Fitting a nanobody to a DUF3224 protein

How does a binder grip a surface where greasy and polar side chains lie side by side? Nonpolar groups gain from being covered, while charged and polar groups need partners to replace the water they lose. The target here, a DUF3224 domain-containing protein from Alteromonadales, poses this problem across a set of strands and their adjoining loops.

The target sequence is: MTATGTFEVDLSPQKDEAAPVGRMLIDKTYQGDLVGKGIGQMISKRTDNGVAVYFAIEEFEGTLQGKSGTFTLLHNGKMSAEVQSLDITILEGSASGELTGLTGAMRIIQQDGKHSYELDFEL

The starting binder, a nanobody of 117 residues, is: QWQLVESGGGLVQAGGSLRLSCTASGFTFSNYEMGWYRQTAGNEREWVAFIDIGGKTLYADSVKGRFTISRDNAKNTVYLQMNSLKPEDTAVYYCAALDLLSPTASWGQGTPVTVSS

Computed backbone of the complex, before any changes:
Amino acid sequence: MTATGTFEVDLSPQKDEAAPVGRMLIDKTYQGDLVGKGIGQMISKRTDNGVAVYFAIEEFEGTLQGKSGTFTLLHNGKMSAEVQSLDITILEGSASGELTGLTGAMRIIQQDGKHSYELDFEL
Amino acid sequence: QWQLVESGGGLVQAGGSLRLSCTASGFTFSNYEMGWYRQTAGNEREWVAFIDIGGKTLYADSVKGRFTISRDNAKNTVYLQMNSLKPEDTAVYYCAALDLLSPTASWGQGTPVTVSS
Repeated sequence: MTATGTFEVDLSPQKDEAAPVGRMLIDKTYQGDLVGKGIGQMISKRTDNGVAVYFAIEEFEGTLQGKSGTFTLLHNGKMSAEVQSLDITILEGSASGELTGLTGAMRIIQQDGKHSYELDFEL
Repeated sequence: QWQLVESGGGLVQAGGSLRLSCTASGFTFSNYEMGWYRQTAGNEREWVAFIDIGGKTLYADSVKGRFTISRDNAKNTVYLQMNSLKPEDTAVYYCAALDLLSPTASWGQGTPVTVSS
């Protein structure tokens, strides 16, 4: 099954002088087949040769195609001048409510600053 | 419409300074990490400087201490202050907006910089 839509996002830097990596709060508002909020913590690092990585744990609360619940998304993204990859998966066992047993993976498409998602899922 | 527009390039004598600007439009600038890259003829584009969303900076060793990257989110602009310029700094300089979430890199057209000896 595939869920699609868009999201708006705000990234808020978290001050942490002791942290060896960048830290951001992710605040998403989902529209479309997902309706709700995604709140996450992101860590990131950029190397001296310009490669960037990020990892995040995002907590979704809302509805998936009209079914209410929560679930956790695990993000692993990498960017360089030549290569870009993104892996976003639903953490096994994280789903609640009508979404209990939910599994899947998400893709993000960005064009002209607009973020769209495609969630392939089984429930 | 989403755009990146660079300016401030030109001809300068060795030891001189230039300030490059890159102005973004059509998107939420504060959600992007920003970078400067440069390219000489026949070579791959090389990374020069980076500024993250929180304002943390990182520099390539070849420019450290001479170049300063900064951002002004109210003006949707990233800057590269280039001091103590050397002939080997001669290149076309490109601004990049780095959407870490998608992940996607978007590039400006480039602004040429020539440092004469």

All structures and outcomes here are computed predictions, and none comes from an assay. Numbering is sequential along each chain and follows no antibody scheme. Every swap is in the binder, and each candidate is made from and compared with the best design so far, called the parent.

The first candidate is G54I/D99T. In the binder, G54 of CDR2 grazes target P13, and D99 of CDR3 hydrogen-bonds to target Q110 and H115. Does the pair compromise binding? Yes, predicted binding is weaker, and the starting design stays the parent. No reliable pose emerges, so the new contacts are unknown. Threonine may fail to replace aspartate's hydrogen bonds, but the added bulk at 54 could also matter.

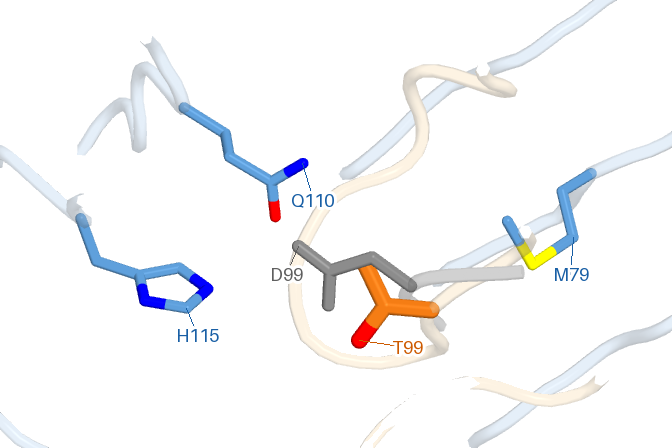
D99T beside target M79, Q110 and H115, with the old side chain gray, the new one orange and target residues blue. Each close-up shows one of several predicted models, with close polar atoms joined by dashes; the text follows the consensus of the predictions, so the two can differ.

Binder E33, in CDR1, forms a salt bridge with target R46, while D99 bonds to target Q110 and H115. Were the binder to carry E33I/D99S, how would it fare? It is predicted to do far worse than the parent and is dropped. Its placement on the target is uncertain. Isoleucine cannot form a salt bridge and serine has less reach than aspartate, so separate polar anchors may be failing together.

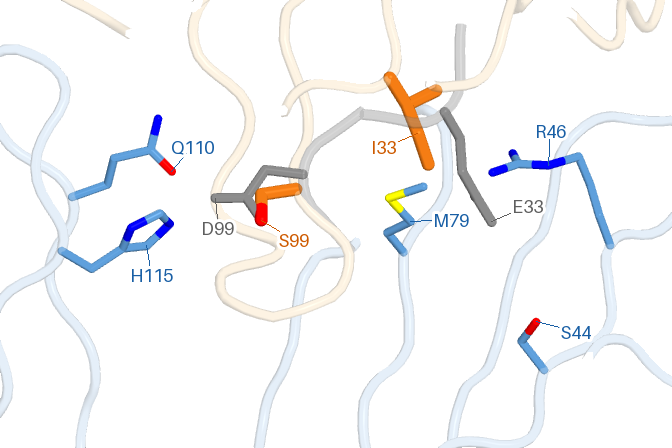
E33I/D99S with target S44, R46, M79, Q110 and H115.

G54V/L58Y changes CDR2 residues that make only glancing contact, G54 with target P13 and L58 with target R46, T47 and D48. Is binding lower or higher afterward? Neither: the prediction is essentially the same, and the parent stays. V54 now rests on target P13 and Y58 on target R46. Binder K64 gains a salt bridge to target D48, while binder L101 loses its backbone hydrogen bond to target Y54. The gains and loss may offset each other.

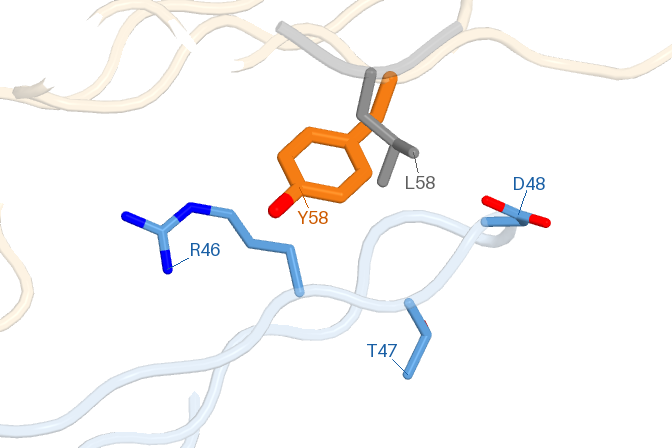
L58Y near target R46, T47 and D48.

Binder I53 sits against target L11, P13 and M24, and binder L100 brushes target M42, S44, A52, Y54 and M79. What happens to binding in the I53W/L100I variant? It is expected to go down, so neither swap is kept. There is no dependable structure to inspect. Tryptophan may be too large for its patch, or isoleucine's branching near the backbone may disturb CDR3.

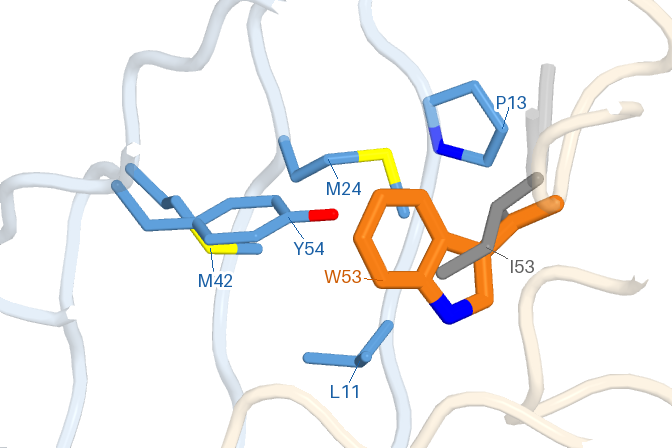
I53W among target L11, P13, M24, M42 and Y54.

F50Q/I53F replaces F50, which lies against target R46, and I53, on target L11, P13 and M24. Does this compromise binding? No, predicted binding is intact, though no better, and the parent is retained. Q50 keeps contact with target R46 and adds a hydrogen bond to it, while F53 covers the same patch as isoleucine. This suggests that position 50 need not be aromatic and that 53 accepts different nonpolar shapes.

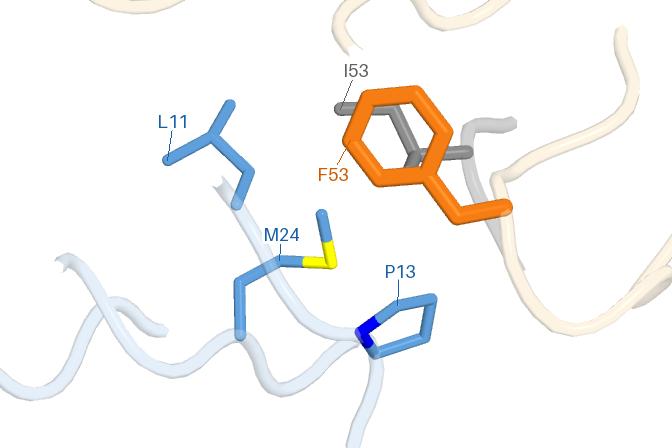
I53F against target L11, P13 and M24.

Binder G26, in CDR1, scarcely reaches target D112, and D99 has its bonds to target Q110 and H115. How would a binder carrying G26K/D99Y fare? Far worse than the parent, by the prediction, and it is discarded. No trustworthy pose shows whether lysine finds the nearby aspartate. A tyrosine ring may crowd the polar site at 99, although losing glycine's flexibility could contribute.

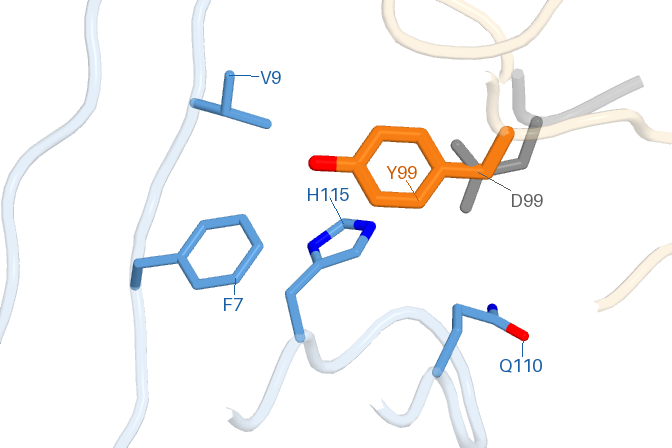
D99Y with target F7, V9, Q110 and H115.

D99N/L101W alters the partner of target Q110 and H115 along with L101, which nestles against target V9, L11, M42 and Y54 and bonds to that tyrosine through its backbone. Is binding lower or higher? It is computed to be much lower, and the parent stands. The complex cannot be placed with confidence. Asparagine keeps aspartate's shape but removes its charge, and tryptophan demands much more room than leucine, so either could be responsible.

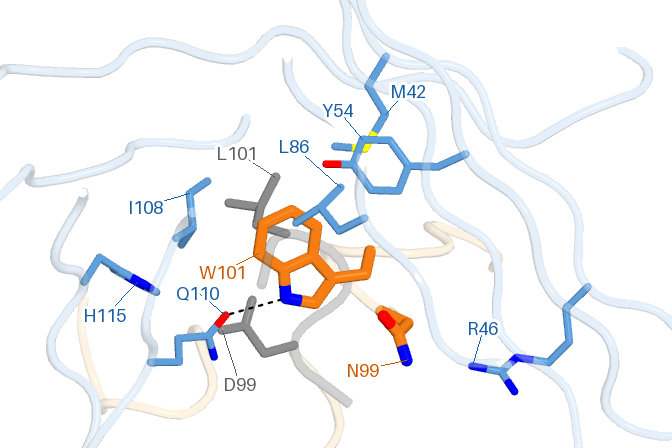
D99N/L101W amid target M42, R46, Y54, L86, I108, Q110 and H115.

What happens to binding with D99S alone, which changes only the residue hydrogen-bonded to target Q110 and H115? Predicted binding goes down, and the swap is rejected. Again no clear pose results, but this time the loss belongs to position 99. Serine's short, neutral side chain is probably a poor substitute for the carboxylate. The larger fall with E33I/D99S implies that E33I does additional harm.

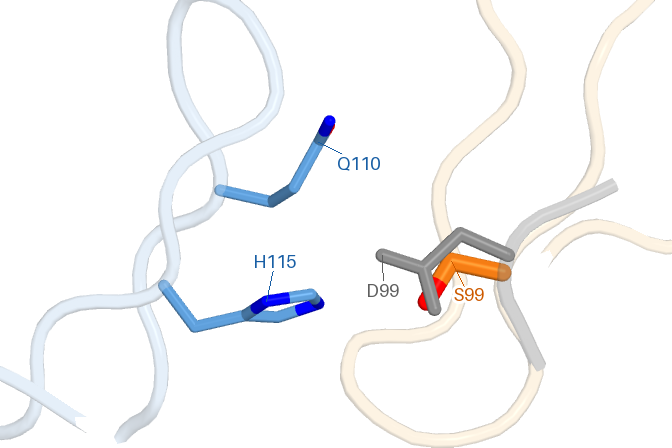
D99S beside target Q110 and H115.

In L58Y/P103M, the outgoing L58 skims target R46, T47 and D48, and P103 of CDR3 leans on target M79, S85 and L86. Does the pair compromise binding? It does not; it greatly strengthens predicted binding, and this candidate becomes the parent. Y58 lies against target R46, and M103 reaches target Y54 and G77 as well as S85 and L86. Target Y54 also changes partners, gaining packing and a hydrogen bond from binder E33 while losing both from binder L101. Flexible methionine may fill space that proline cannot reach. The neutral result for G54V/L58Y points toward P103M, but neither swap is tested alone.

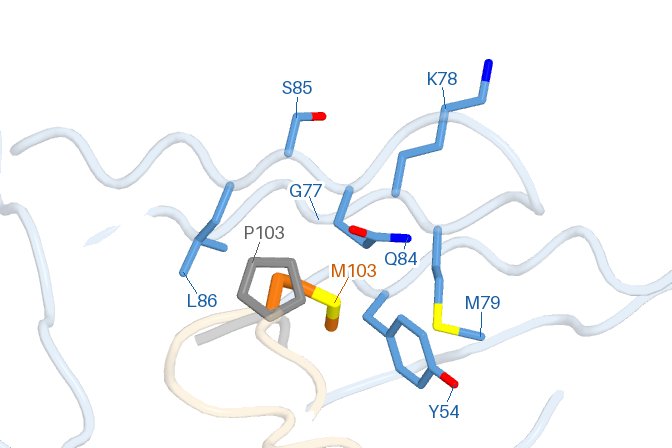
P103M with target Y54, G77, K78, M79, Q84, S85 and L86.

Binder I53 covers target L11, P13 and M24, whereas A105 in CDR3 has no lasting contact. Were the binder to carry I53L/A105F, how would it compare? It is predicted to do better than the parent, and both swaps are carried forward. L53 covers the same patch, F105 settles on target M79 and Q84, and binder L101 gains contact with target K28. The surface newly buried by the ring is a plausible cause, though leucine may also fit better.

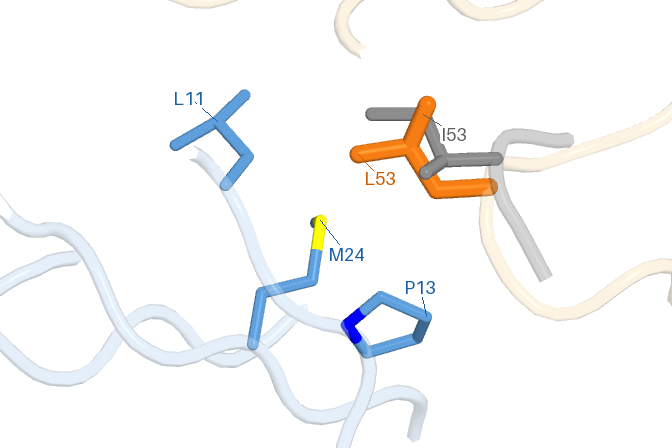
I53L against target L11, P13 and M24.

L53D/T104Y replaces the leucine on target L11, P13 and M24 and a CDR3 threonine that just reaches target Q110. Is binding lower or higher afterward? Far lower, as modelled, so the parent is unchanged. D53 retains only target M24, Y104 merely brushes target I108 and Q110, and binder L101 leaves target K28. Putting a charge on a greasy patch is probably costly, and tyrosine seems to offer little in return.

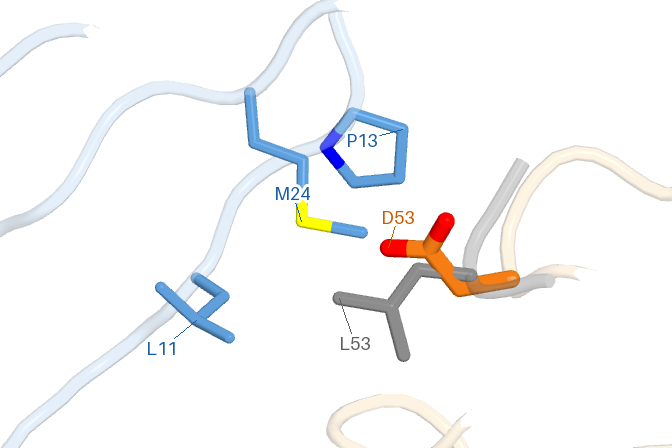
L53D near target L11, P13 and M24.

Binder L101 now contacts target F7, V9, L11 and K28. What happens to binding in the L101A variant? It is predicted to stay put, and the parent keeps its leucine. A101 touches target F7 and H115, while target Q110 gains a hydrogen bond from binder T104 and loses packing from binder D99. Leucine's bulk appears dispensable here, perhaps because the loop compensates. A well-connected residue is not necessarily an essential one.

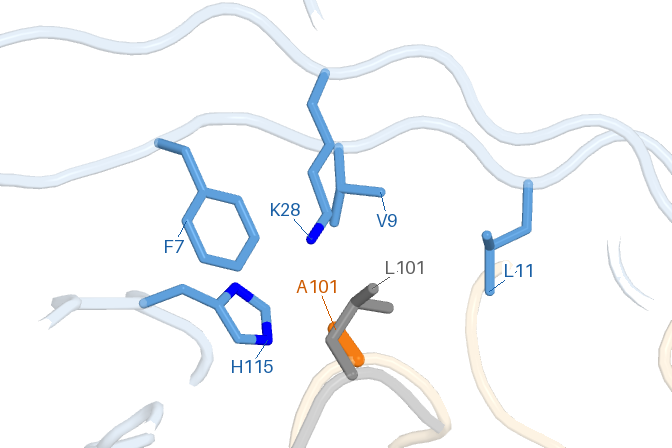
L101A among target F7, V9, L11, K28 and H115.

F50N puts a small amide in place of the ring lying against target R46. Does it compromise binding? No, predicted binding improves, and this candidate is the new parent. N50 still contacts target R46, binder W47 joins it there, and binder T104 bonds to target Q110. Against that, binder E33 and L98 lose packing on target Y54, binder L100 leaves target L11, and binder D61 approaches the like-charged target D48. A smaller polar neighbour may suit the arginine, but these mixed changes do not clearly explain the gain.

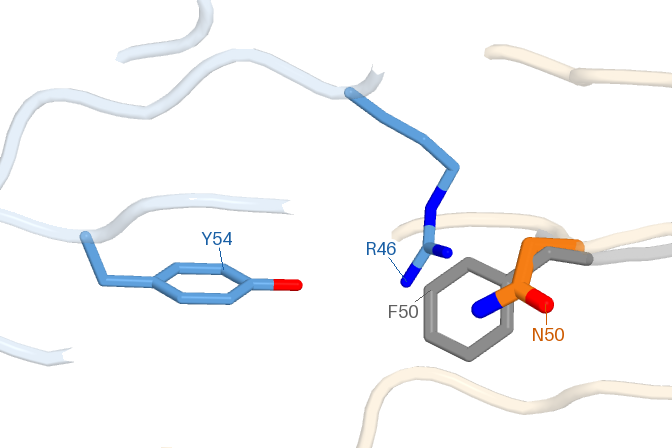
F50N beside target R46 and Y54.

Binder N31, in CDR1, hydrogen-bonds to the backbone of target V9 and L11. How would the binder fare with N31Y? It is expected to do worse than the parent, so asparagine stays. Y31 rests on target D10 without those bonds. Binder E33 and L98 regain packing on target Y54, but binder T104 loses its bond to target Q110 and binder F105 leaves target S80. A compact amide probably matches the strand's exposed backbone in a way the ring cannot.

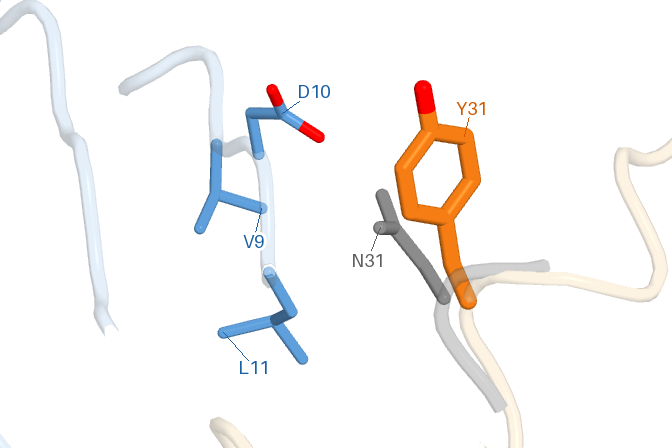
N31Y along target V9, D10 and L11.

In the current parent, D99 presses against target Q110 and H115 and hydrogen-bonds to the histidine. Is binding lower or higher after D99S in this setting? Lower, according to the prediction, and the swap is set aside. S99 keeps the bond to target H115 but not the packing. Binder L101 gains target K28, while binder T104 loses its bond to target Q110 and binder F105 loses target S80. Preserving the histidine bond is apparently not enough, so aspartate's shape or charge probably matters too.

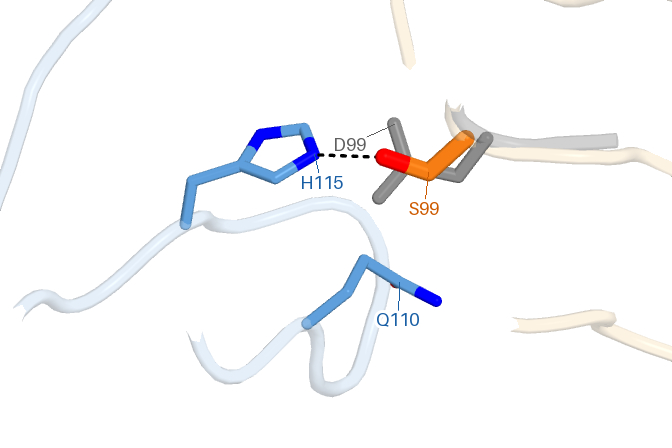
D99S with target Q110 and H115.

Binder T104 hydrogen-bonds to target Q110, and binder F105 covers target M79, S80 and Q84. What happens to binding with T104I/F105G? Computed binding falls steeply, and the parent remains. I104 hardly meets target Q110, G105 makes no stable contact, and binder D99 loses its packing on that glutamine. Removing the hydroxyl and the ring plausibly loosens this stretch of CDR3, though their shares cannot be separated.

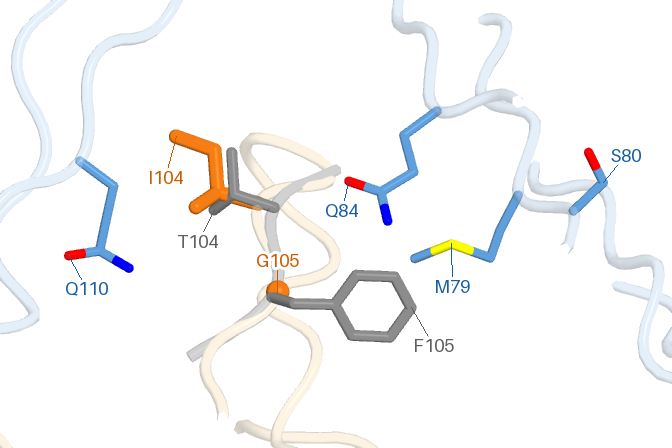
T104I/F105G near target M79, S80, Q84 and Q110.

D99E/F105K lengthens the acid at target Q110 and H115 and replaces the ring on target M79, S80 and Q84. Does this compromise binding? Yes, severely in the prediction, and neither swap is kept. E99 holds target H115 but not Q110, and K105 touches target M79 and bonds to the backbone of target S80. Binder Y32 gains a bond to target Q110, and binder L101 regains target K28 and its backbone bond to target Y54. However, binder E33 loses its bond to that tyrosine, and binder Y37 and W47 leave target A81 and R46, respectively. The interface seems to shift, with new hydrogen bonds failing to repay the lost fit.

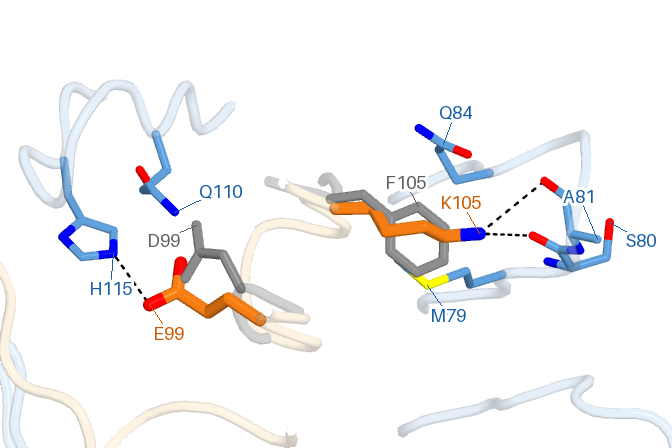
D99E/F105K with target M79, S80, A81, Q84, Q110 and H115.

The best design overall carries F50N/I53L/L58Y/P103M/A105F. It is predicted to bind far better than the starting nanobody, and its interface is modelled with confidence.

Its sequence is: QWQLVESGGGLVQAGGSLRLSCTASGFTFSNYEMGWYRQTAGNEREWVANIDLGGKTYYADSVKGRFTISRDNAKNTVYLQMNSLKPEDTAVYYCAALDLLSMTFSWGQGTPVTVSS

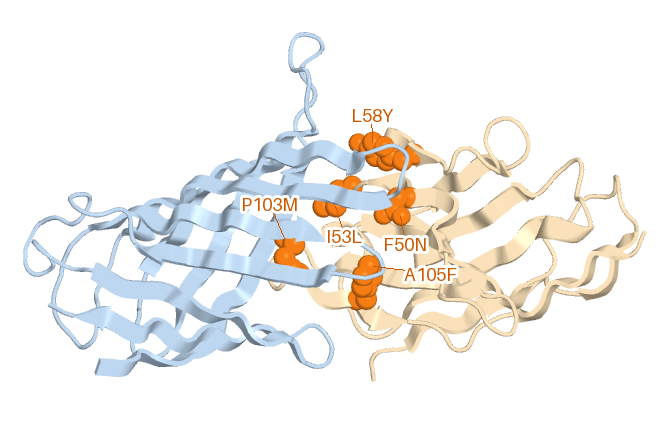
The whole final complex, with the target pale blue, the binder pale orange and side chains that differ from the start as orange spheres.

Against this target, the predictions favor closely matched polar contacts combined with nonpolar cover. The binder's polar anchors are asparagine at 31 for the backbone of target V9 and L11, glutamate at 33 for target R46 and Y54, and aspartate at 99 for target Q110 and H115, with threonine at 104 also bonding to that glutamine. Around target R46, asparagine is preferred to phenylalanine at binder position 50, alongside binder W47 and Y58.

For nonpolar cover, the favored binder has leucine at 53 on target L11, P13 and M24, methionine at 103 reaching target Y54, G77 and L86, and phenylalanine at 105 over target M79 and Q84, although the evidence for each comes from paired swaps. Binder position 101 tolerates alanine as well as leucine. The predictions argue most directly against serine at 99 and tyrosine at 31, and no other replacement tried at 99 appears in a candidate that matches its parent. With less certainty, they advise against isoleucine at 33, an acid at 53, tryptophan at 53 or 101, and giving up the ring at 105.